A loop histidine, flanked by serines and close to a hydrophobic pocket, marks the binding site on this target, a bacterial cupin domain-containing protein.

Target sequence: MPFVDLNQIQPIEILPGVRIRTPHLNQLMLSYLEMDEGTVVPSHSHPHEQGGILLKGKLELTIGDEVRVVEPGSLFLIPANVPHKAVAVVGPVVVLDVFSPIREDYAALFNKYIPTAPTPKTPASGSGRTSEPTACGPGCDS

Starting binder, a 63-residue miniprotein with three helices: GMTFEEMMDELVEMAVKYYAEEINDDKEDLKLFIKYLRQFVEKYADPDDKPENLFKIFVNLLV

Computed backbone of the complex, before any changes:
């Protein structure tokens, strides 16, 4: 289904007050990131190239040695292996990130270490009355 | 297996090395990283999990 309804995707809390939804293709992952005010994604790096746009709130981004407080509509690019940090200075923060290649380990990680609500079989249901979902989050389709 | 504190000692060494080699020299960033790493281990780790695997999993959570 090429049209994605975010309301049909269960968010996964990666850190306290920080949640993602990561629909993806084979080479491209979207990440819909939500951060409560005052939360921080600590400095880290990854080999996946990342771009993003701030959709809501104010976000202090550190990318390499540059620091900025960005506002909705701001685009940013994070090259492979460049350290970065995000602080939700005015929340709620919403960011749409793009990764390439995909963060393929997310599905395996969440299944083993970070249990989530079952992925709905029928995205429009919302009630959870469908009793036997075997589907995982976006990274489990393989 | 390892006790929780033995596992955390190894994970903290990994975090210090990771920051020194790949991330930055900001001690407040490192302290926050270790705080979240400790919370992750407290909530999810089993005594037979390997510290190096836990560390990689935690880093891979970060966007």
């Amino acid at each position: 289904m090429p049209f994605v309804d975010l309301n049909q995707i269960q968010p996964i809390e990666i850190l306290p007050g920080v949640r993602i939804r990561t629909p993806h293709l084979n080479q491209l992952m979207l990440s819909y990131l939500e951060m409560d005010e005052g939360t921080v994604v600590p400095s880290h790096s990854h080999p996946h190239e990342q771009g993003g746009i701030l959709l809501k709130g104010k976000l202090e981004l550190t990318i390499g040695d540059e620091v900025r407080v960005v506002e909705p509509g701001s685009l940013f690019l994070i090259p492979a292996n460049v350290p970065h940090k995000a602080v939700a200075v005015v929340g709620p923060v919403v960011v749409l990130d793009v990764f390439s290649p995909i963060r393929e380990d997310y599905a395996a990680l969440f299944n083993k270490y970070i249990p989530t609500a079952p992925t709905p079989k029928t995205p429009a249901s919302g009630s959870g009355r469908t009793s036997e979902p075997t589907a995982c989050g976006p990274g489990c389709d393989s | 297996g390892m006790t929780f504190e033995e596992m955390m000692d190894e994970l903290v060494e990994m975090a210090v090395k990771y920051y020194a080699e790949e991330i930055n020299d900001d001690k407040e960033d490192l302290k926050l990283f270790i705080k979240y790493l400790r919370q992750f281990v407290e909530k999810y780790a089993d005594p037979d999990d390997k510290p190096e695997n836990l560390f990689k999993i935690f880093v891979n959570l970060l966007v």

That histidine, target His44, initially hydrogen-bonds to the backbone of the binder's tail. All structures and binding effects here are predicted by computer rather than measured in a laboratory. Each round makes swaps in the parent, the best binder so far.

What do Leu32Trp in helix 2 and Leu62His in the tail do?

Result: Predicted binding is much weaker, and the parent stays. Binder Leu32 lay against target Val40, and binder Leu62 against target Leu15, Val41, Pro42 and His44. Added bulk or polarity may suit these largely nonpolar surfaces poorly, but the variant cannot be placed reliably.

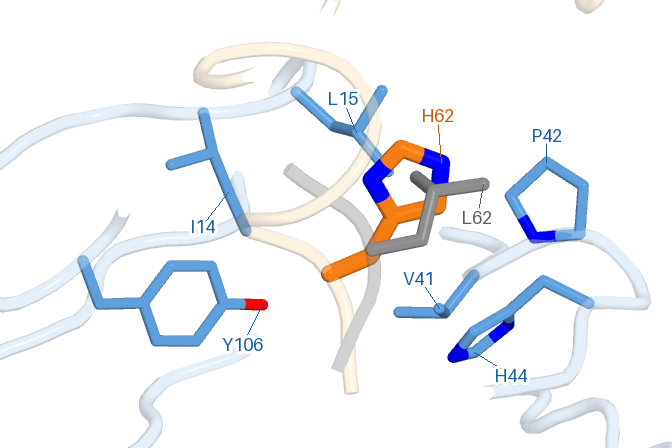
Leu62His, with the old side chain gray, the new one orange, and target residues including Leu15, Val41 and His44 blue. Throughout, dashed lines are the polar contacts of just the one model drawn; the text counts only contacts that most of the models share.

How does Tyr44Phe in helix 2 fare with Leu62Tyr?

Result: The modelled interface deteriorates sharply, so neither is kept. Binder Phe44 retains target Tyr113 but loses Ile114 and Pro115. Binder Tyr62 packs where leucine did, yet loses the backbone hydrogen bond to target His44, perhaps because the ring displaces the tail.

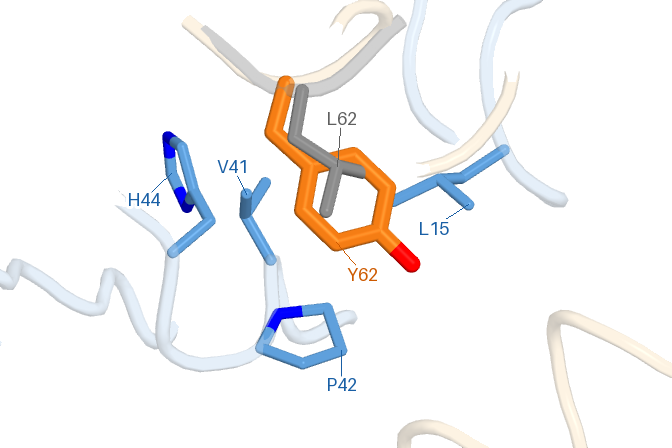
Leu62Tyr beside target Leu15, Val41, Pro42 and His44.

What follows from Asp29Tyr alone, in helix 2?

Result: Predicted binding is far weaker, and the swap is dropped. The aspartate hydrogen-bonded to target Ser43 and formed a salt bridge with target Lys85. No dependable pose emerges, plausibly because a bulky neutral ring cannot replace that small charged group.

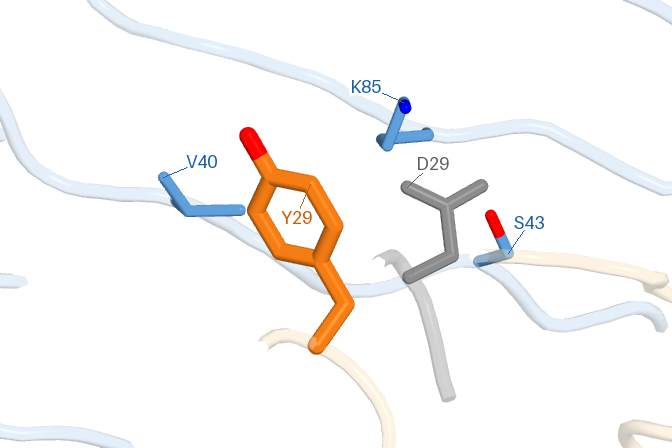
Asp29Tyr with target Val40, Ser43 and Lys85.

What happens with Tyr44Ile plus Leu61Ile in helix 3?

Result: Predicted binding is about the same, and the parent stands. Binder Ile61 preserves leucine's packing against target Ile14, Phe110 and Ile114. Binder Ile44 reaches only target Tyr113, as phenylalanine did, which suggests that Leu62Tyr was the costlier swap in the second round.

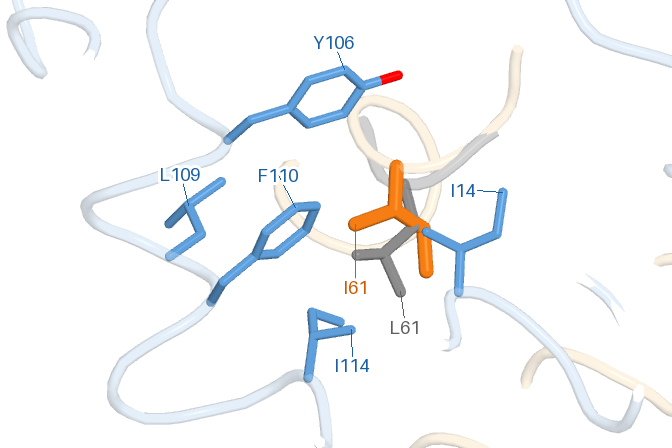
Leu61Ile among target Ile14, Phe110 and Ile114.

How about Ile23Tyr in helix 1 with Asp49Leu in a loop?

Result: The modelled interface deteriorates, and both are discarded. Binder Tyr23 holds target His44 and Pro83 but releases Ser43 and Ser45. Nonpolar binder Leu49 forfeits a salt bridge to target Lys112 and a hydrogen bond to target Tyr113. The binder also shifts, and either swap could be responsible.

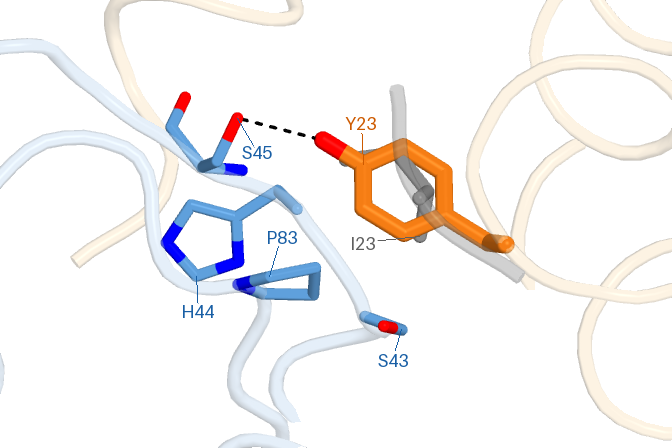
Ile23Tyr near target Ser43, His44, Ser45 and Pro83.

What does Val63Pro do at the binder's C-terminus?

Result: Predicted binding is stronger, making this the parent. Valine touched target Leu33 and Phe99; proline touches target Ile14, Leu33 and Val41. Its backbone keeps hydrogen bonds to target His44 and His84 and adds His46, so the rigid ring may orient the terminus toward these histidines.

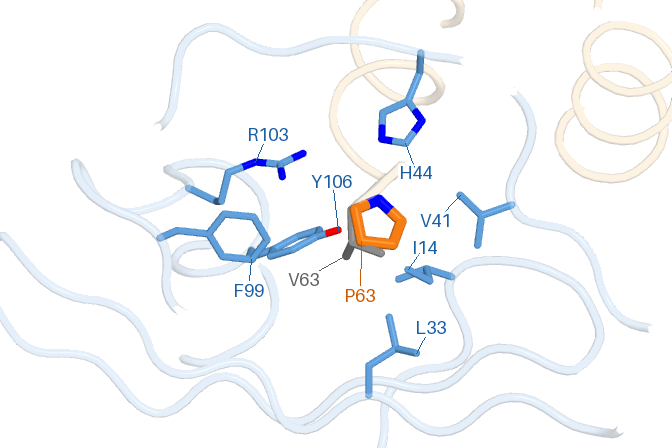
Val63Pro amid target Ile14, Leu33, Val41, His44 and Phe99.

What comes of Glu22Arg in helix 1 and Val59Ala in helix 3?

Result: The modelled interface is about as good as before, so the parent remains. Either side chain at binder position 22 merely grazes target Ser45 and Pro83, and alanine gives up only valine's faint contacts. Both positions seem peripheral, although the binder moves.

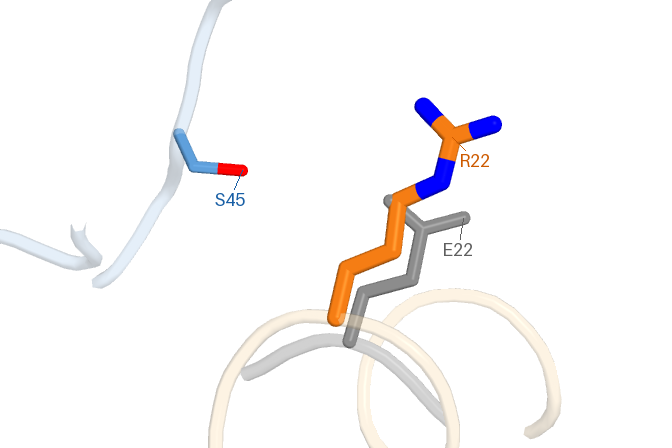
Glu22Arg beside target Ser45.

How do Asp29Pro and Tyr36Phe, both in helix 2, fare?

Result: Predicted binding is much weaker, and neither is retained. Binder Tyr36 had covered target Leu15, Pro16 and Pro42, but the new placement is too uncertain to interpret. Proline removes the charge facing target Lys85 and may distort the helix, making it the likelier cause.

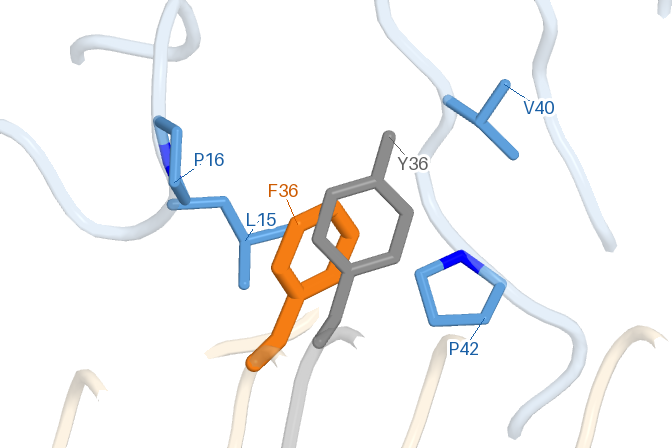
Tyr36Phe with target Leu15, Pro16, Val40 and Pro42.

What is the effect of Ile57Ala and Asn60Gly in helix 3?

Result: The modelled interface improves, and both enter the parent. Binder Ile57 had no lasting contact by this stage, whereas alanine meets target Tyr113. Glycine gives up asparagine's hydrogen bond to target Asp105 but keeps the backbone bond to target Arg103. Smaller side chains may let the helix settle, since binder Leu54 and Leu61 regain target Tyr113 and Phe110, respectively.

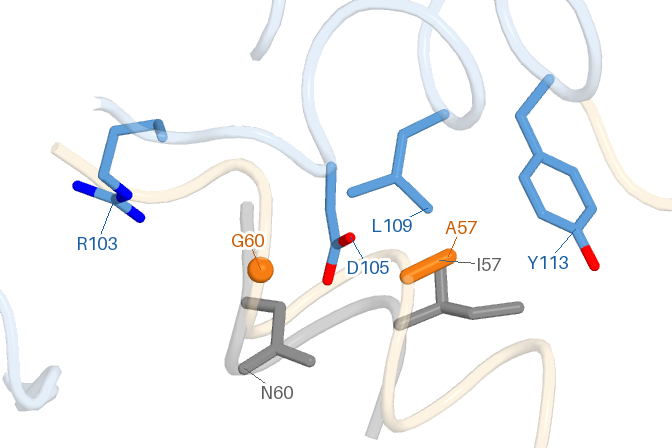
Asn60Gly and Ile57Ala with target Arg103, Asp105, Leu109 and Tyr113.

What does Tyr18Thr do in helix 1?

Result: Predicted binding is far weaker, so tyrosine stays. It hydrogen-bonded to the backbone of target Ser45, a distance threonine probably cannot span. A new backbone bond from binder Pro63 to target Gln50 does not compensate.

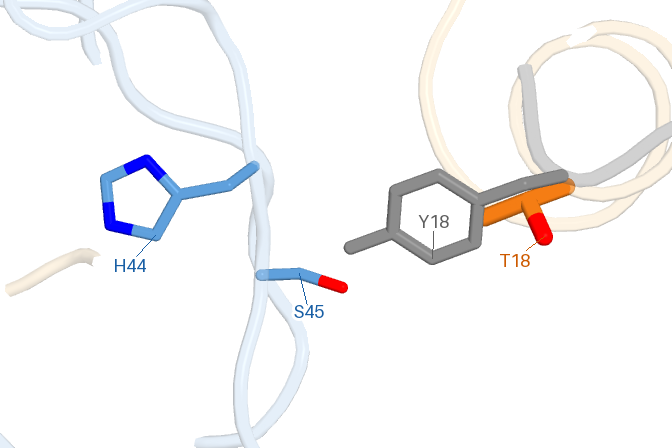
Tyr18Thr near target His44 and Ser45.

How about Gln39Ile in helix 2 with Asp46Lys in the following loop?

Result: Predicted binding is stronger, and both carry forward. Isoleucine rests on target Pro16, a nonpolar ring that glutamine only brushed. Lysine skims target Lys112 and Tyr113, where aspartate made no stable contact, and binder Asp49 recovers its hydrogen bond to target Tyr113. Neither swap can be credited alone.

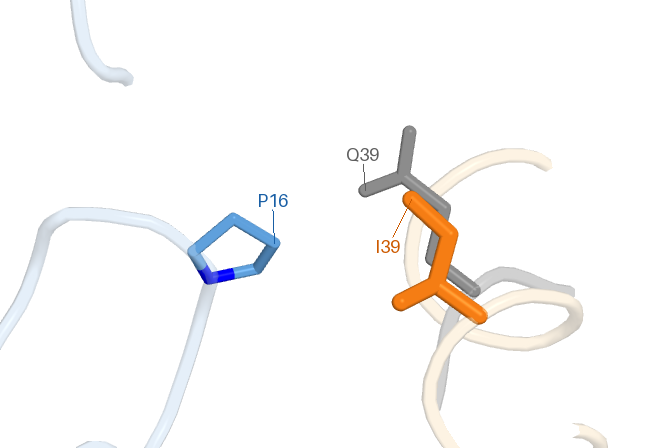
Gln39Ile beside target Pro16.

What happens when Glu22Ile accompanies Asp29Glu?

Result: The modelled interface deteriorates, leaving the parent in place. Binder Ile22 gains packing against target His44 and Pro83. Binder Glu29 keeps the salt bridge to target Lys85 but loses the hydrogen bond to target Ser43, suggesting that length matters here as well as charge.

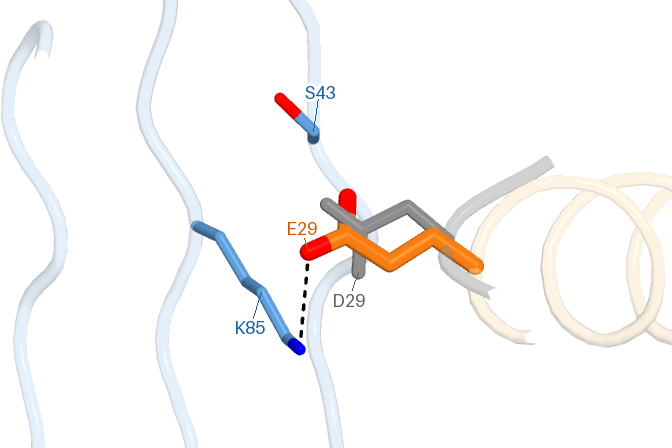
Asp29Glu with target Ser43 and Lys85.

What do Ala57Asn and Leu62Ile do together?

Result: Predicted binding is much weaker, and both are dropped. Binder Ile62 keeps leucine's contacts and adds target Pro42. However, binder Asn57, Phe40 and Tyr44 all lose target Tyr113, so disrupted packing around that ring is a plausible cause.

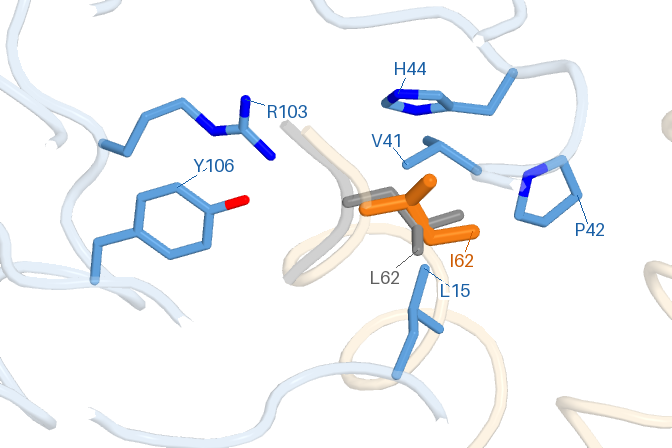
Leu62Ile among target Leu15, Pro42, His44 and Arg103.

How does Asn24Val, in a loop, fare with Phe33Met in helix 2?

Result: The modelled interface deteriorates greatly, and the parent is retained. Valine loses asparagine's glancing touch on target Ser43, while methionine lies against target Pro42 as phenylalanine did. These contacts do not explain so large a change.

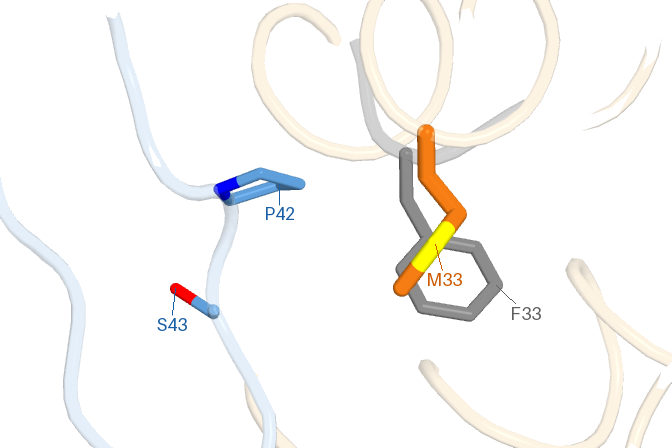
Phe33Met beside target Pro42 and Ser43.

What follows from Ile23Gly with Leu61Met?

Result: Predicted binding is weaker, so neither is adopted. Binder Met61 keeps leucine's partners and adds target Tyr113. Glycine, lacking a side chain, abandons target Ser43, His44, Ser45 and Pro83, and binder Tyr19 also lets go of target Ser43. Those losses probably outweigh the gain.

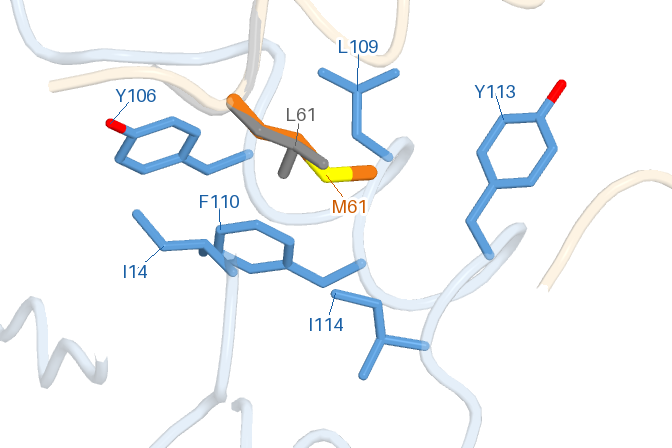
Leu61Met among target Leu109, Phe110, Tyr113 and Ile114.

What is the effect of Ile23Met with Pro63Glu?

Result: Predicted binding is far weaker, and the parent stays. Binder Met23 preserves isoleucine's contacts. Binder Glu63 gains hydrogen bonds to target Ser31 and, through its backbone, Gln50, but sits close to target Asp97. Repulsion between the acids may override the added bonds.

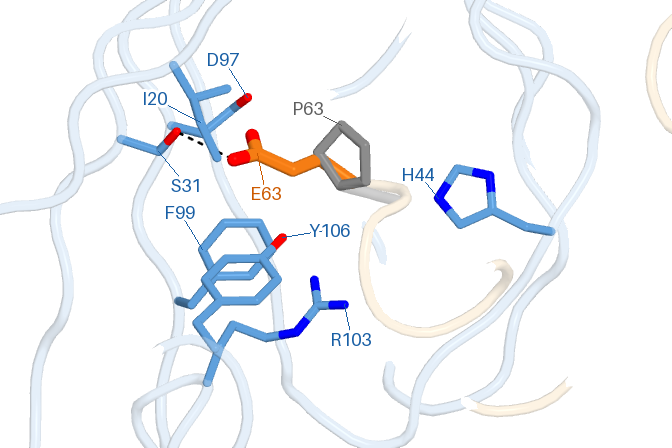
Pro63Glu with target Ile20, Ser31, Asp97 and Phe99.

How do Asp29Phe and Tyr44His fare?

Result: The modelled interface deteriorates severely, and both are rejected. Phenylalanine trades the polar links to target Ser43 and Lys85 for contact with Val40, while histidine loses target Tyr113 and Ile114. The binder shifts and its Asp49 salt bridge breaks, so both swaps may contribute.

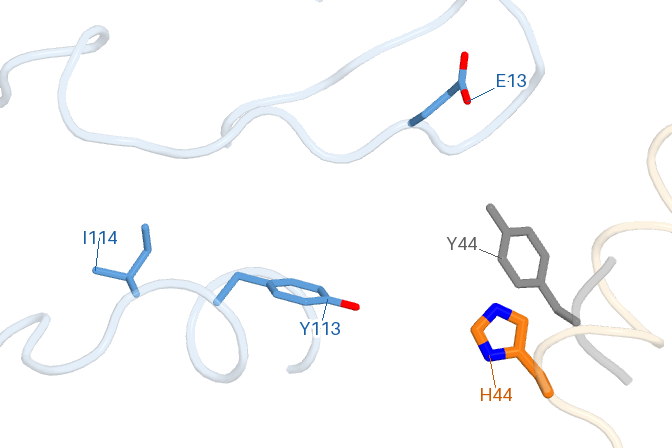
Tyr44His near target Glu13, Tyr113 and Ile114.

The best design carries Gln39Ile, Asp46Lys, Ile57Ala, Asn60Gly and Val63Pro, and its predicted binding is far stronger than the starting binder's.

Final sequence: GMTFEEMMDELVEMAVKYYAEEINDDKEDLKLFIKYLRIFVEKYAKPDDKPENLFKAFVGLLP

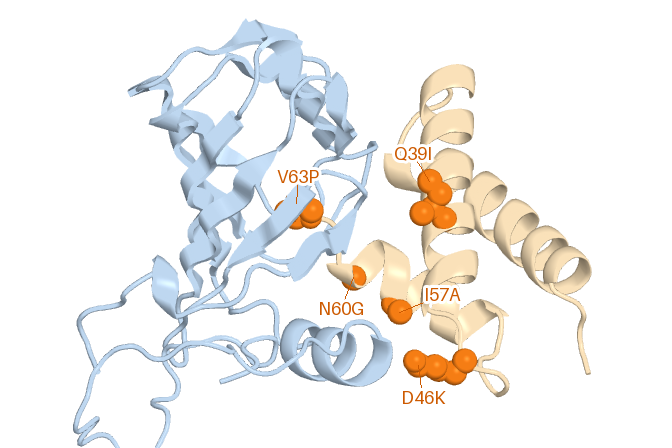
The final complex, with the target pale blue, the binder pale orange and side chains that differ from the start as orange spheres.

The predictions favor a binder tail of Leu62 and Pro63, with nonpolar side chains against target Ile14, Leu15, Leu33 and Val41, and backbone bonded to target His44, His46, His84 and Arg103. Along the target's histidine loop, they favor binder Tyr18 and Tyr19 for long-reaching hydrogen bonds, a hydrophobic residue such as Ile23, and the short, acidic Asp29 to engage both target Ser43 and Lys85.

Around target Tyr113, the preferred binder has aromatic Phe40 and Tyr44, acidic Asp49, and nonpolar Leu54, with Leu61 packing nearby; isoleucines at 44 and 61 are tolerated together. Small residues at binder positions 57 and 60 are favored as a pair, as is Lys46 with Ile39, which covers target Pro16. The predictions argue against shortening binder Tyr18 or replacing Asp29 and, less certainly because the swaps came in pairs, against aromatic rings at 62, an acid at 63, glycine at 23 or a polar side chain at 57.